# Mutating a minibinder against an oomycete CENP-V/GFA domain protein

A tyrosine, the only aromatic residue of this site, ends a target strand that also carries three valines in a row. The target is a CENP-V/GFA domain-containing protein from Oomycota, and the sequence here may be just one domain of it.

Target sequence: MDKTVVSHSGACHCKRVKFEFDAEGDLVAFDCNCSICAMKRNIHTIVPKTAFRLLEGEDVLTTYTFNTHIAKHKFCSVCGVATRFIARINPEAVGITIACIAPGTLNNVVVQTYDGRNLLSTVS

Starting minibinder, 79 residues: GDYYYFRARVRPRDRRGRDLQRITYYDSRDRELFEKRIREERGRLYAYFYENGRLIRRVPENDANRILFALLRYHGRRQ

Modelled complex:
């Protein structure tokens, strides 16, 4: 088994926001149960900031912050699709919405959920 | 798309058991495939993989994702 890194691409629904990120084709994703993630159905994979590149659409991205304003959730102002976020407790990582990833570079995706309300969410 | 999708459930830690973490993996039809259990042994973390109640692999925790995806690929080809 190798840790072959590939360049994944992704976009919002209207395609105005486009991005790339480097990761394996096998992804672990998280279905976080904190309130913002639950409301947005924010199923995401986490990569280092240095692995992520925004290609297009900065001009239509809106950033949502709340409470301490450290966590940053980005969504397309035209189609409303959230494409990524930066978590409060891990500012050096980017959470990427897996539904926005083009499937051609994906091999296996496993979505993890947590038992227990709010005990385990550290990414919001 | 052209990829396999799996679900996993991270179980609460059993304070009286030896498992620090227990994650159950399911296929797209919610059938249980296998379970990973994390245990500490002599200051190191190990992953134990069980299928149908039988231990099938034991590896250091930092190698667990390699085994996880090998198992998932096997089950994905059978979907």
């Amino acid at each position: 088994m190798d840790k072959t890194v590939v360049s994944h691409s992704g976009a919002c629904h209207c395609k105005r926001v486009k991005f790339e990120f480097d990761a394996e084709g096998d992804l672990v994703a998280f279905d976080c149960n904190c309130s913002i993630c639950a409301m947005k159905r924010n199923i995401h994979t986490i990569v280092p900031k240095t692995a992520f590149r925004l290609l297009e659409g900065e001009d239509v991205l809106t950033t949502y912050t709340f409470n301490t304003h450290i966590a940053k959730h980005k969504f397309c102002s035209v189609c409303g699709v959230a494409t990524r976020f930066i978590a409060r407790i891990n500012p050096e990582a980017v959470g990427i919405t897996i539904a926005c990833i083009a499937p051609g570079t994906l091999n296996n995706v496993v979505v993890q959920t947590y038992d227990g309300r709010n005990l385990l969410s550290t990414v919001s | 798309g052209d990829y396999y999708y799996f679900r996993a459930r991270v179980r609460p830690r059993d304070r009286r058991g030896r498992d620090l973490q227990r994650i159950t993996y399911y296929d797209s039809r919610d059938r249980e495939l296998f379970e990973k259990r994390i245990r500490e042994e002599r200051g190191r973390l190990y992953a134990y993989f069980y299928e149908n109640g039988r231990l099938i692999r034991r590896v250091p925790e930092n190698d667990a994702n390699r085994i996880l995806f090998a198992l998932l690929r096997y089950h994905g080809r059978r979907q």

The binder's first strand pairs with the target backbone from Asn107 to Thr113, while its helix lays Phe69 against target Asp26, Leu27, Val28, Asn108 and Val110. Every structure and every effect on binding described here comes from computation, not experiment.

All mutations are in the binder. Each mutant is made from, and compared with, the parent, meaning the best design up to that point.

## Mutant 1: Asp2Arg

Asp2, early in the binder's first strand, only grazes target Leu106. What does reversing its charge do?

Prediction: The mutation is predicted to be very harmful, and the parent stays. No reliable bound arrangement emerges, and so faint an original contact does not explain why.

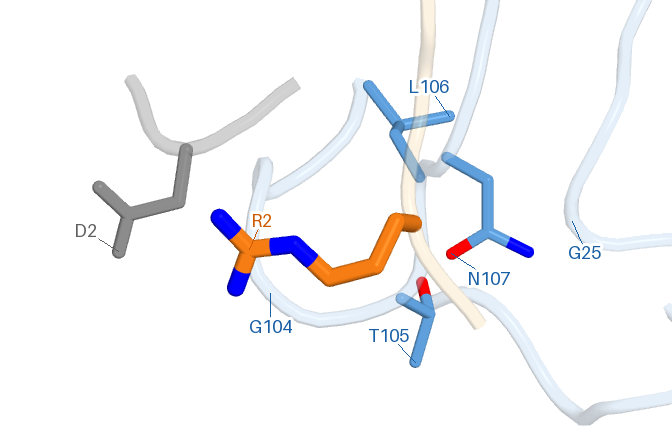
Asp2Arg is overlaid on the parent's pose near target Leu106 and Asn107, with the old side chain gray, the new one orange and target residues blue. Here and below, any dashes link polar atoms that lie close in one sampled model; the text counts only contacts that most of the models share.

## Mutant 2: Tyr3Phe, Arg7Asp and Ile23Leu

Binder Tyr3 rests against target Pro103, Leu106, Asn107 and Val109. Binder Arg7 brushes target Val110 and Val111, and Ile23, in the binder's second strand, brushes target Gln112. How do two conservative changes and a charge reversal fare?

Prediction: This mutant is predicted to bind far worse and is dropped. Its placement on the target is uncertain, and the blame cannot be divided among the three mutations.

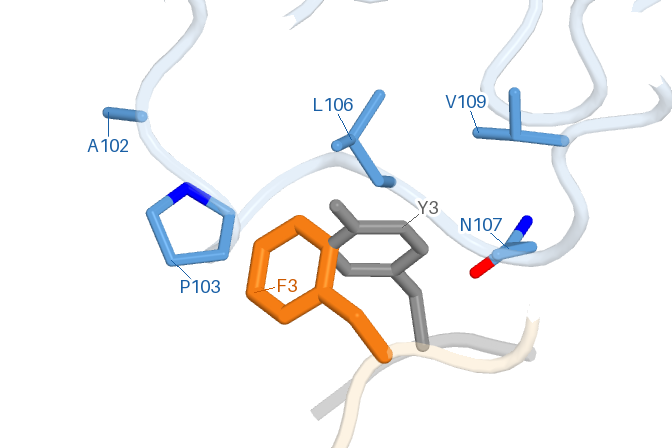
Tyr3Phe is overlaid on the parent's pose beside target Pro103, Leu106, Asn107 and Val109.

## Mutant 3: Ala8Val

Ala8, in the binder's first strand, makes backbone hydrogen bonds with target Val111 and Thr113 and touches Gln112. Does a branched side chain suit it?

Prediction: Valine is predicted to impair binding severely, so alanine stays. The mutant has no dependable pose. Valine generally suits strands, so the trouble may be a lack of room in this arrangement of the chains.

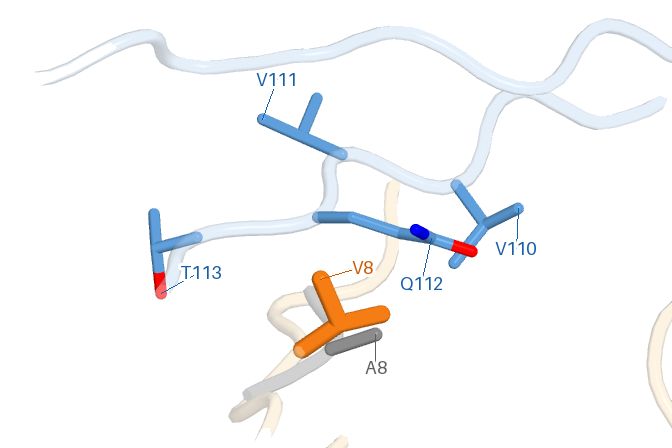
Ala8Val is overlaid on the parent's pose along target Val110 to Thr113.

## Mutant 4: Ala8Thr

The same binder alanine, lying against target Gln112, becomes threonine. Does a polar side chain behave differently?

Prediction: Threonine is also predicted to be very harmful and is not kept. Again no convincing complex forms. Both replacements branch at the beta carbon, which suggests that shape matters more than polarity in this parent.

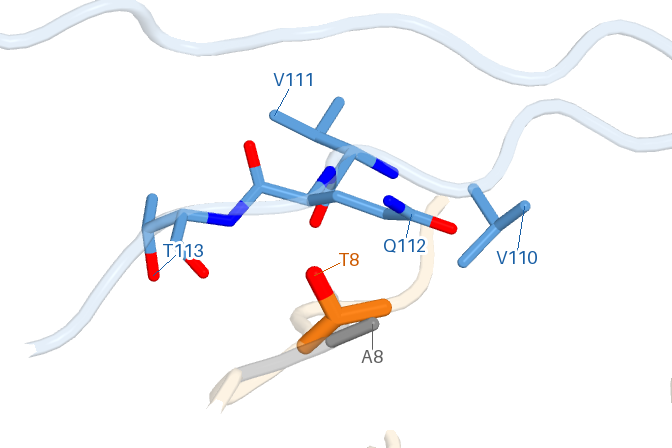
Ala8Thr is overlaid on the parent's pose along target Val110 to Thr113.

## Mutant 5: Leu72Asn

Leu72, in the binder's helix, leans on target Val110. What follows from putting an amide there?

Prediction: Asparagine is predicted to diminish binding greatly, and the parent stands. The binder can no longer be placed with confidence. Asparagine is a poor helix former and a polar neighbor for valine, and either property could be responsible.

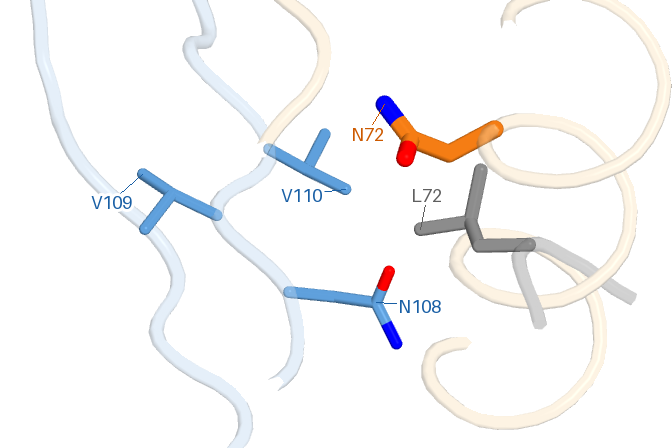
Leu72Asn is shown with target Asn108, Val109 and Val110.

## Mutant 6: Leu72Ala, His75Tyr and Gly76Ala

Binder Leu72, against target Val110, now shrinks to alanine. Farther along the helix, His75 and Gly76 have no lasting contact with the target. What do the three changes do together?

Prediction: The combination is predicted to improve binding and becomes the parent. Ala72 hardly reaches target Val110, the other two positions still make no steady contact, and the binder shifts. Binder Asp2 gains hydrogen bonds through the backbone with target Asn108 and Val109, while binder Tyr3 leaves target Pro103, Leu106 and Asn107 and meets Ile98.

A smaller residue at 72 may let the binder resettle, and replacing glycine may steady the helix, but no single mutation can be credited.

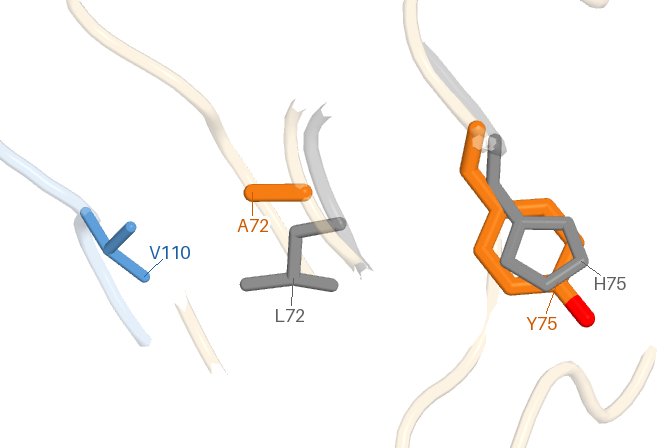
Leu72Ala and His75Tyr are shown with target Val110, the earlier binder overlaid on the mutant's pose.

## Mutant 7: Asp2Arg

Binder Asp2 now hydrogen-bonds with target Asn108 and Val109. How does arginine fare in this setting?

Prediction: This time it is predicted to be helpful, and it is carried forward. Arg2 pairs backbone to backbone with target Asn107 and Val109. Arginine favors strands more than aspartate does, which may count now that this position is paired.

In this new parent, binder Tyr4 and Phe6 pair two residues farther along the target strand than at the start, so earlier results need not carry over.

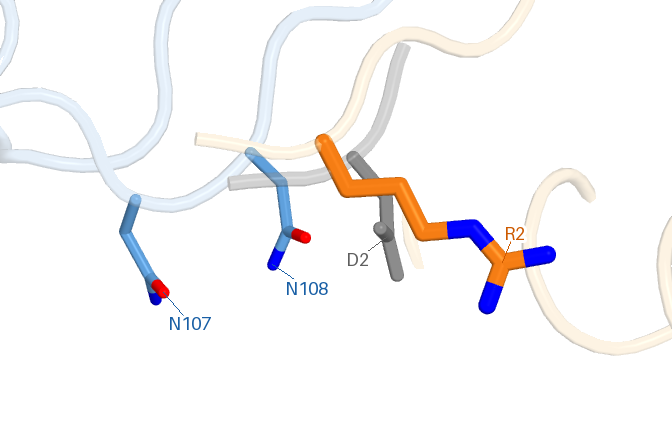
Asp2Arg is shown with target Asn107 and Asn108.

## Mutant 8: Tyr3Leu

Binder Tyr3 covers a hydrophobic patch of target Ile98, Val109 and Val111. Can leucine do the same job?

Prediction: The leucine mutant is predicted to bind much worse, so tyrosine remains. Of the patch, Leu3 keeps only Val109, probably because it lacks the ring's reach. Binder Gly1 gains a backbone hydrogen bond with target Asn107, but binder Asp63 loses its salt bridge to target Lys3, and binder Asn65 leaves target Val28.

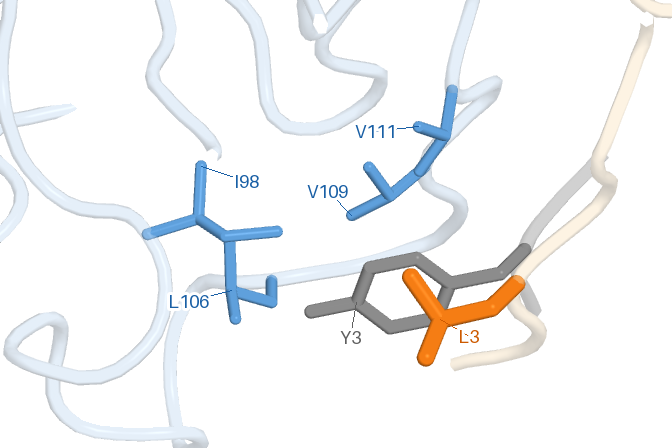
Tyr3Leu is shown with target Ile98, Leu106, Val109 and Val111.

## Mutant 9: Tyr4Phe, Phe6Met and Asn65His

Binder Tyr4 and Phe6 both pair with the target strand and press on its Val110, with Tyr4 also touching target Asn108. Binder Asn65, in the helix, contacts target Val28. What happens when all three change?

Prediction: Together they are predicted to impair binding heavily and are discarded. No trustworthy pose remains. Losing a ring beside target Val110 is a plausible cause, though it is not tested alone.

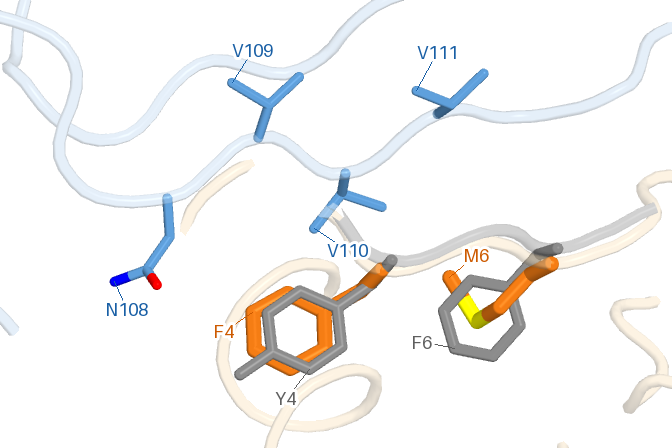
Tyr4Phe and Phe6Met are shown along target Asn108 to Val111.

## Mutant 10: Tyr4Asp, Phe6Tyr and Arg9Glu

The same two binder rings on target Val110 change, along with binder Arg9, which forms a salt bridge with target Asp115. How does a more acidic strand do?

Prediction: It is predicted to bind far worse, leaving the parent in place. The new contacts are uncertain, but in the parent's pose Asp4 would bring charge to a hydrophobic surface, and Glu9 could repel target Asp115.

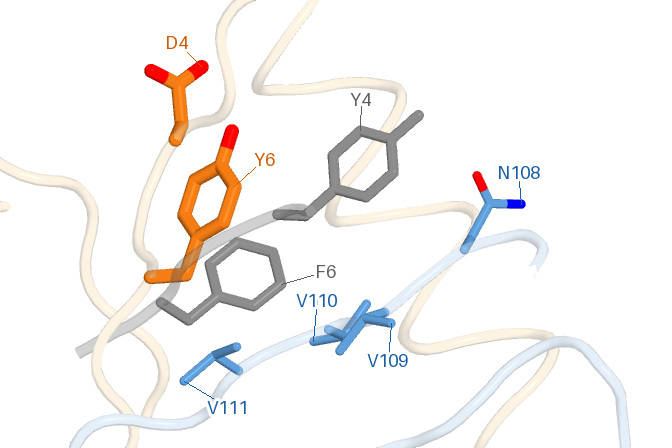
Tyr4Asp and Phe6Tyr are overlaid on the parent's pose along target Asn108 to Val111.

## Mutant 11: Tyr5His, Ala8Leu and Arg73Asn

Binder Tyr5 lies on target Val111, binder Ala8 now touches target Tyr114, and binder Arg73 skims target Asn108. What is the net effect of replacing them?

Prediction: The set is predicted to be harmful and is not adopted. His5 still meets target Val111, Leu8 spreads over target Gln112, Thr113 and Tyr114, and Asn73 has no steady partner. Binder Tyr3 loses target Val111. Thinner cover of that valine may outweigh leucine's added contacts, although the effects cannot be separated.

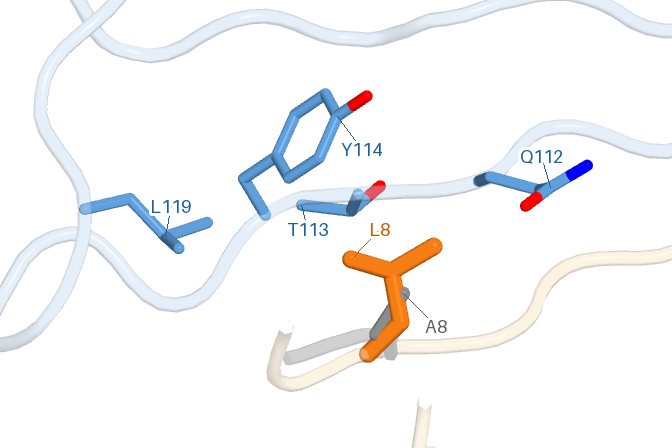
Ala8Leu is shown with target Gln112, Thr113, Tyr114 and Leu119.

## Mutant 12: Leu68Phe

Leu68, in the binder's helix, sits against target Val28 and Val110. What does a larger hydrophobic residue do here?

Prediction: Phenylalanine is predicted to diminish binding sharply, and leucine is retained. The ring keeps both valines and adds target Gln112, but binder Tyr3 loses target Val111 and binder Phe69 loses target Val109. The extra bulk seems to disturb packing elsewhere.

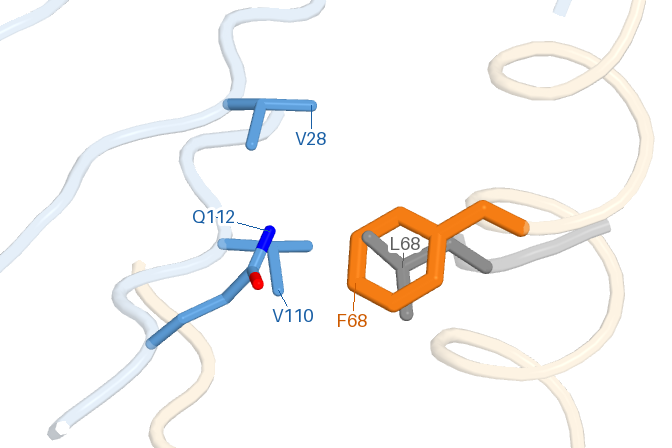
Leu68Phe is shown with target Val28, Val110 and Gln112.

## Mutant 13: Gly1Ser, Tyr5Phe and Phe6Gln

Gly1, at the binder's tip, lightly touches target Leu106 and Asn107. Binder Tyr5 and Phe6 rest on target Val111 and Val110, respectively. How does this trio of changes fare?

Prediction: The mutant is predicted to bind much worse and is set aside. It finds no well-defined position on the target. Polar glutamine in place of the ring on target Val110 is a likely contributor, but the other mutations may share the blame.

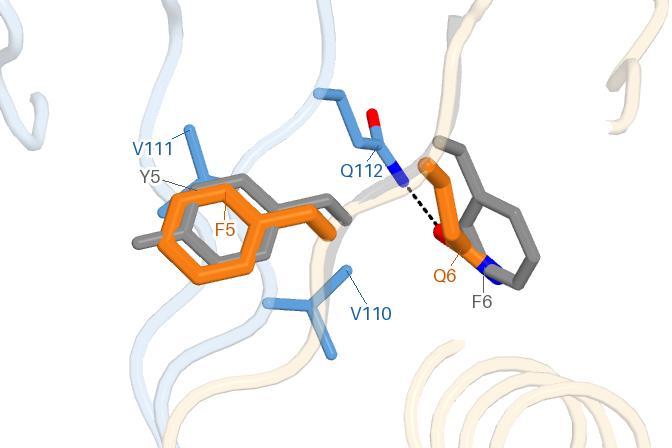
Phe6Gln and Tyr5Phe are shown with target Val110, Val111 and Gln112.

## Mutant 14: Arg2Met, Arg7Ile and Ala8Gly

Binder Arg2 pairs with target Asn107 and Val109, binder Arg7 forms a salt bridge with target Asp115, and binder Ala8 pairs with target Thr113 and touches Tyr114. What comes of removing two charges and a methyl group?

Prediction: These mutations are predicted to be highly harmful, and none is kept. The bound arrangement becomes unreliable. Isoleucine cannot form the salt bridge and glycine may loosen the strand, so several causes are possible.

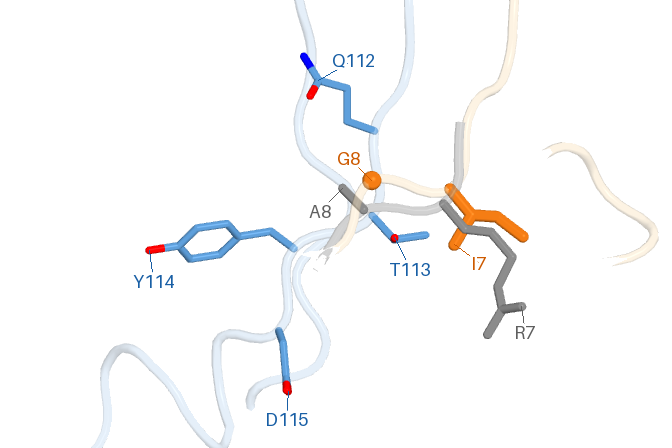
Ala8Gly and Arg7Ile are shown along target Gln112 to Asp115.

## Mutant 15: Arg7Ile, Arg66Lys and Arg73Asn

Three binder arginines change. Arg7 bridges to target Asp115, Arg66 touches target Met1, and Arg73 just reaches target Asn108. Do they matter?

Prediction: Replacing them is predicted to impair binding, so all three stay. Ile7 only grazes target Thr113, Lys66 lies against target Lys3, and Asn73 makes no stable contact. Binder Tyr3 also slips off target Val111. The missing salt bridge may contribute, though Arg7Ile is not isolated.

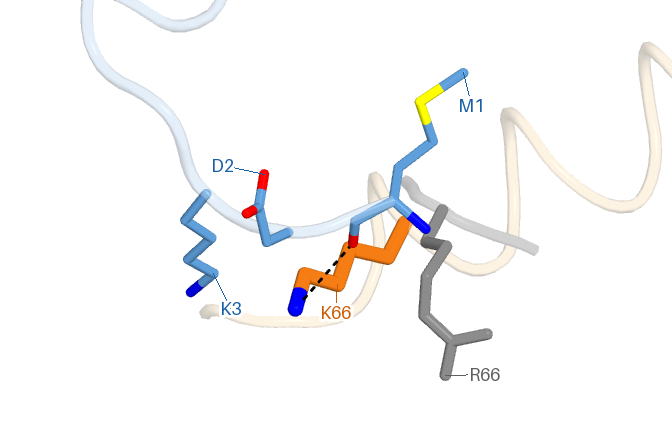
Arg66Lys is shown with target Met1, Asp2 and Lys3.

## Mutant 16: Tyr5Gln

The ring of binder Tyr5 lies on target Val111. How does a flexible amide compare?

Prediction: Glutamine is predicted to diminish binding, and the parent is unchanged. Gln5 still touches target Val111 and adds a hydrogen bond to Thr113. That bond apparently does not repay the loss of a broad ring against the valine.

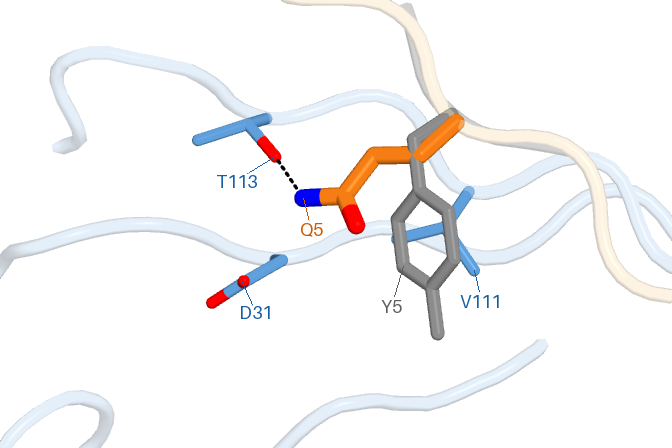
Tyr5Gln is shown with target Asp31, Val111 and Thr113.

## Mutant 17: Ala8Val

In the current parent, binder Ala8 pairs with target Thr113 and touches Tyr114. What does valine do in these surroundings?

Prediction: Valine is now predicted to boost binding, and this mutant becomes the parent. Val8 keeps both contacts and adds packing against target Gln112. The earlier shift has probably made room for a branched side chain.

The gain comes despite binder Arg9 nearing the like charge of target Arg117, and despite binder Asp63, Asn65 and Arg66 losing target Lys3, Val28 and Met1, respectively.

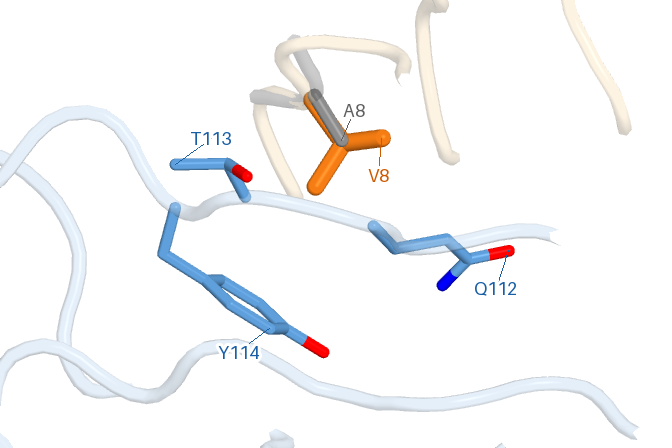
Ala8Val is shown with target Gln112, Thr113 and Tyr114.

## Mutant 18: Arg73Lys

Arg73, in the binder's helix, makes only glancing contact with target Asn108. Does the kind of positive side chain matter?

Prediction: Lysine is predicted to be harmless but no real help, so the parent is retained. Lys73 touches target Asn108 just as lightly, as seems natural for a conservative change at the rim.

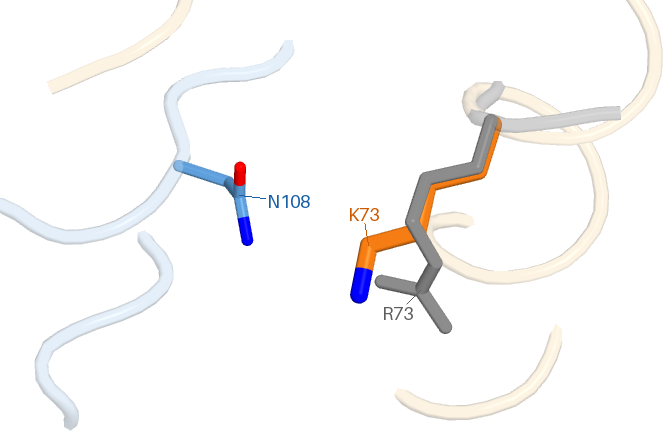
Arg73Lys is shown with target Asn108.

## The resulting design

The best design overall is mutant 17, which carries Asp2Arg, Ala8Val, Leu72Ala, His75Tyr and Gly76Ala. It is predicted to bind far better than the starting design, and its interface is modelled with confidence.

Final sequence: GRYYYFRVRVRPRDRRGRDLQRITYYDSRDRELFEKRIREERGRLYAYFYENGRLIRRVPENDANRILFALARYYARRQ

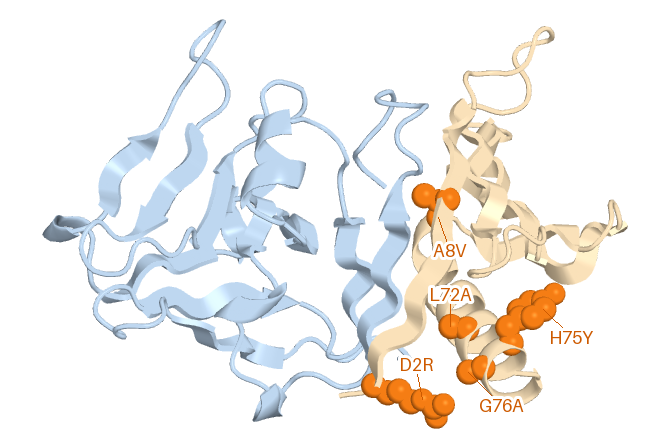
The whole final complex is shown with the target pale blue, the binder pale orange and the side chains that differ from the start as orange spheres.

## What this target wants from a binder

The predictions favor a strand that pairs with target Asn107, Val109, Val111 and Thr113 through the backbone of binder positions 2, 4, 6 and 8. Aromatic side chains cover both faces of the target strand. On one, binder Tyr3 spans target Ile98, Val109 and Val111, with binder Tyr5 also on Val111, and single mutations support both rings. On the other, binder Tyr4 and Phe6 cover target Val110, though their support comes only from combined mutations.

At the ends of the binder strand, the predictions favor Arg2 and a Val8 that meets target Gln112 and Tyr114, both only after the pose has shifted. Positive charge near target Asp115, supplied in the final design by Arg9, also appears useful. In the helix, the favored design has Leu68 on target Val110, the unmutated Phe69 spanning two target strands, and Ala72 together with Tyr75 and Ala76.

The predictions disfavor smaller or polar substitutes for the strand's rings, mutants that make the strand more acidic, phenylalanine at binder position 68 and asparagine at 72. They also caution against adding a contact at the expense of packing on the target's three valines.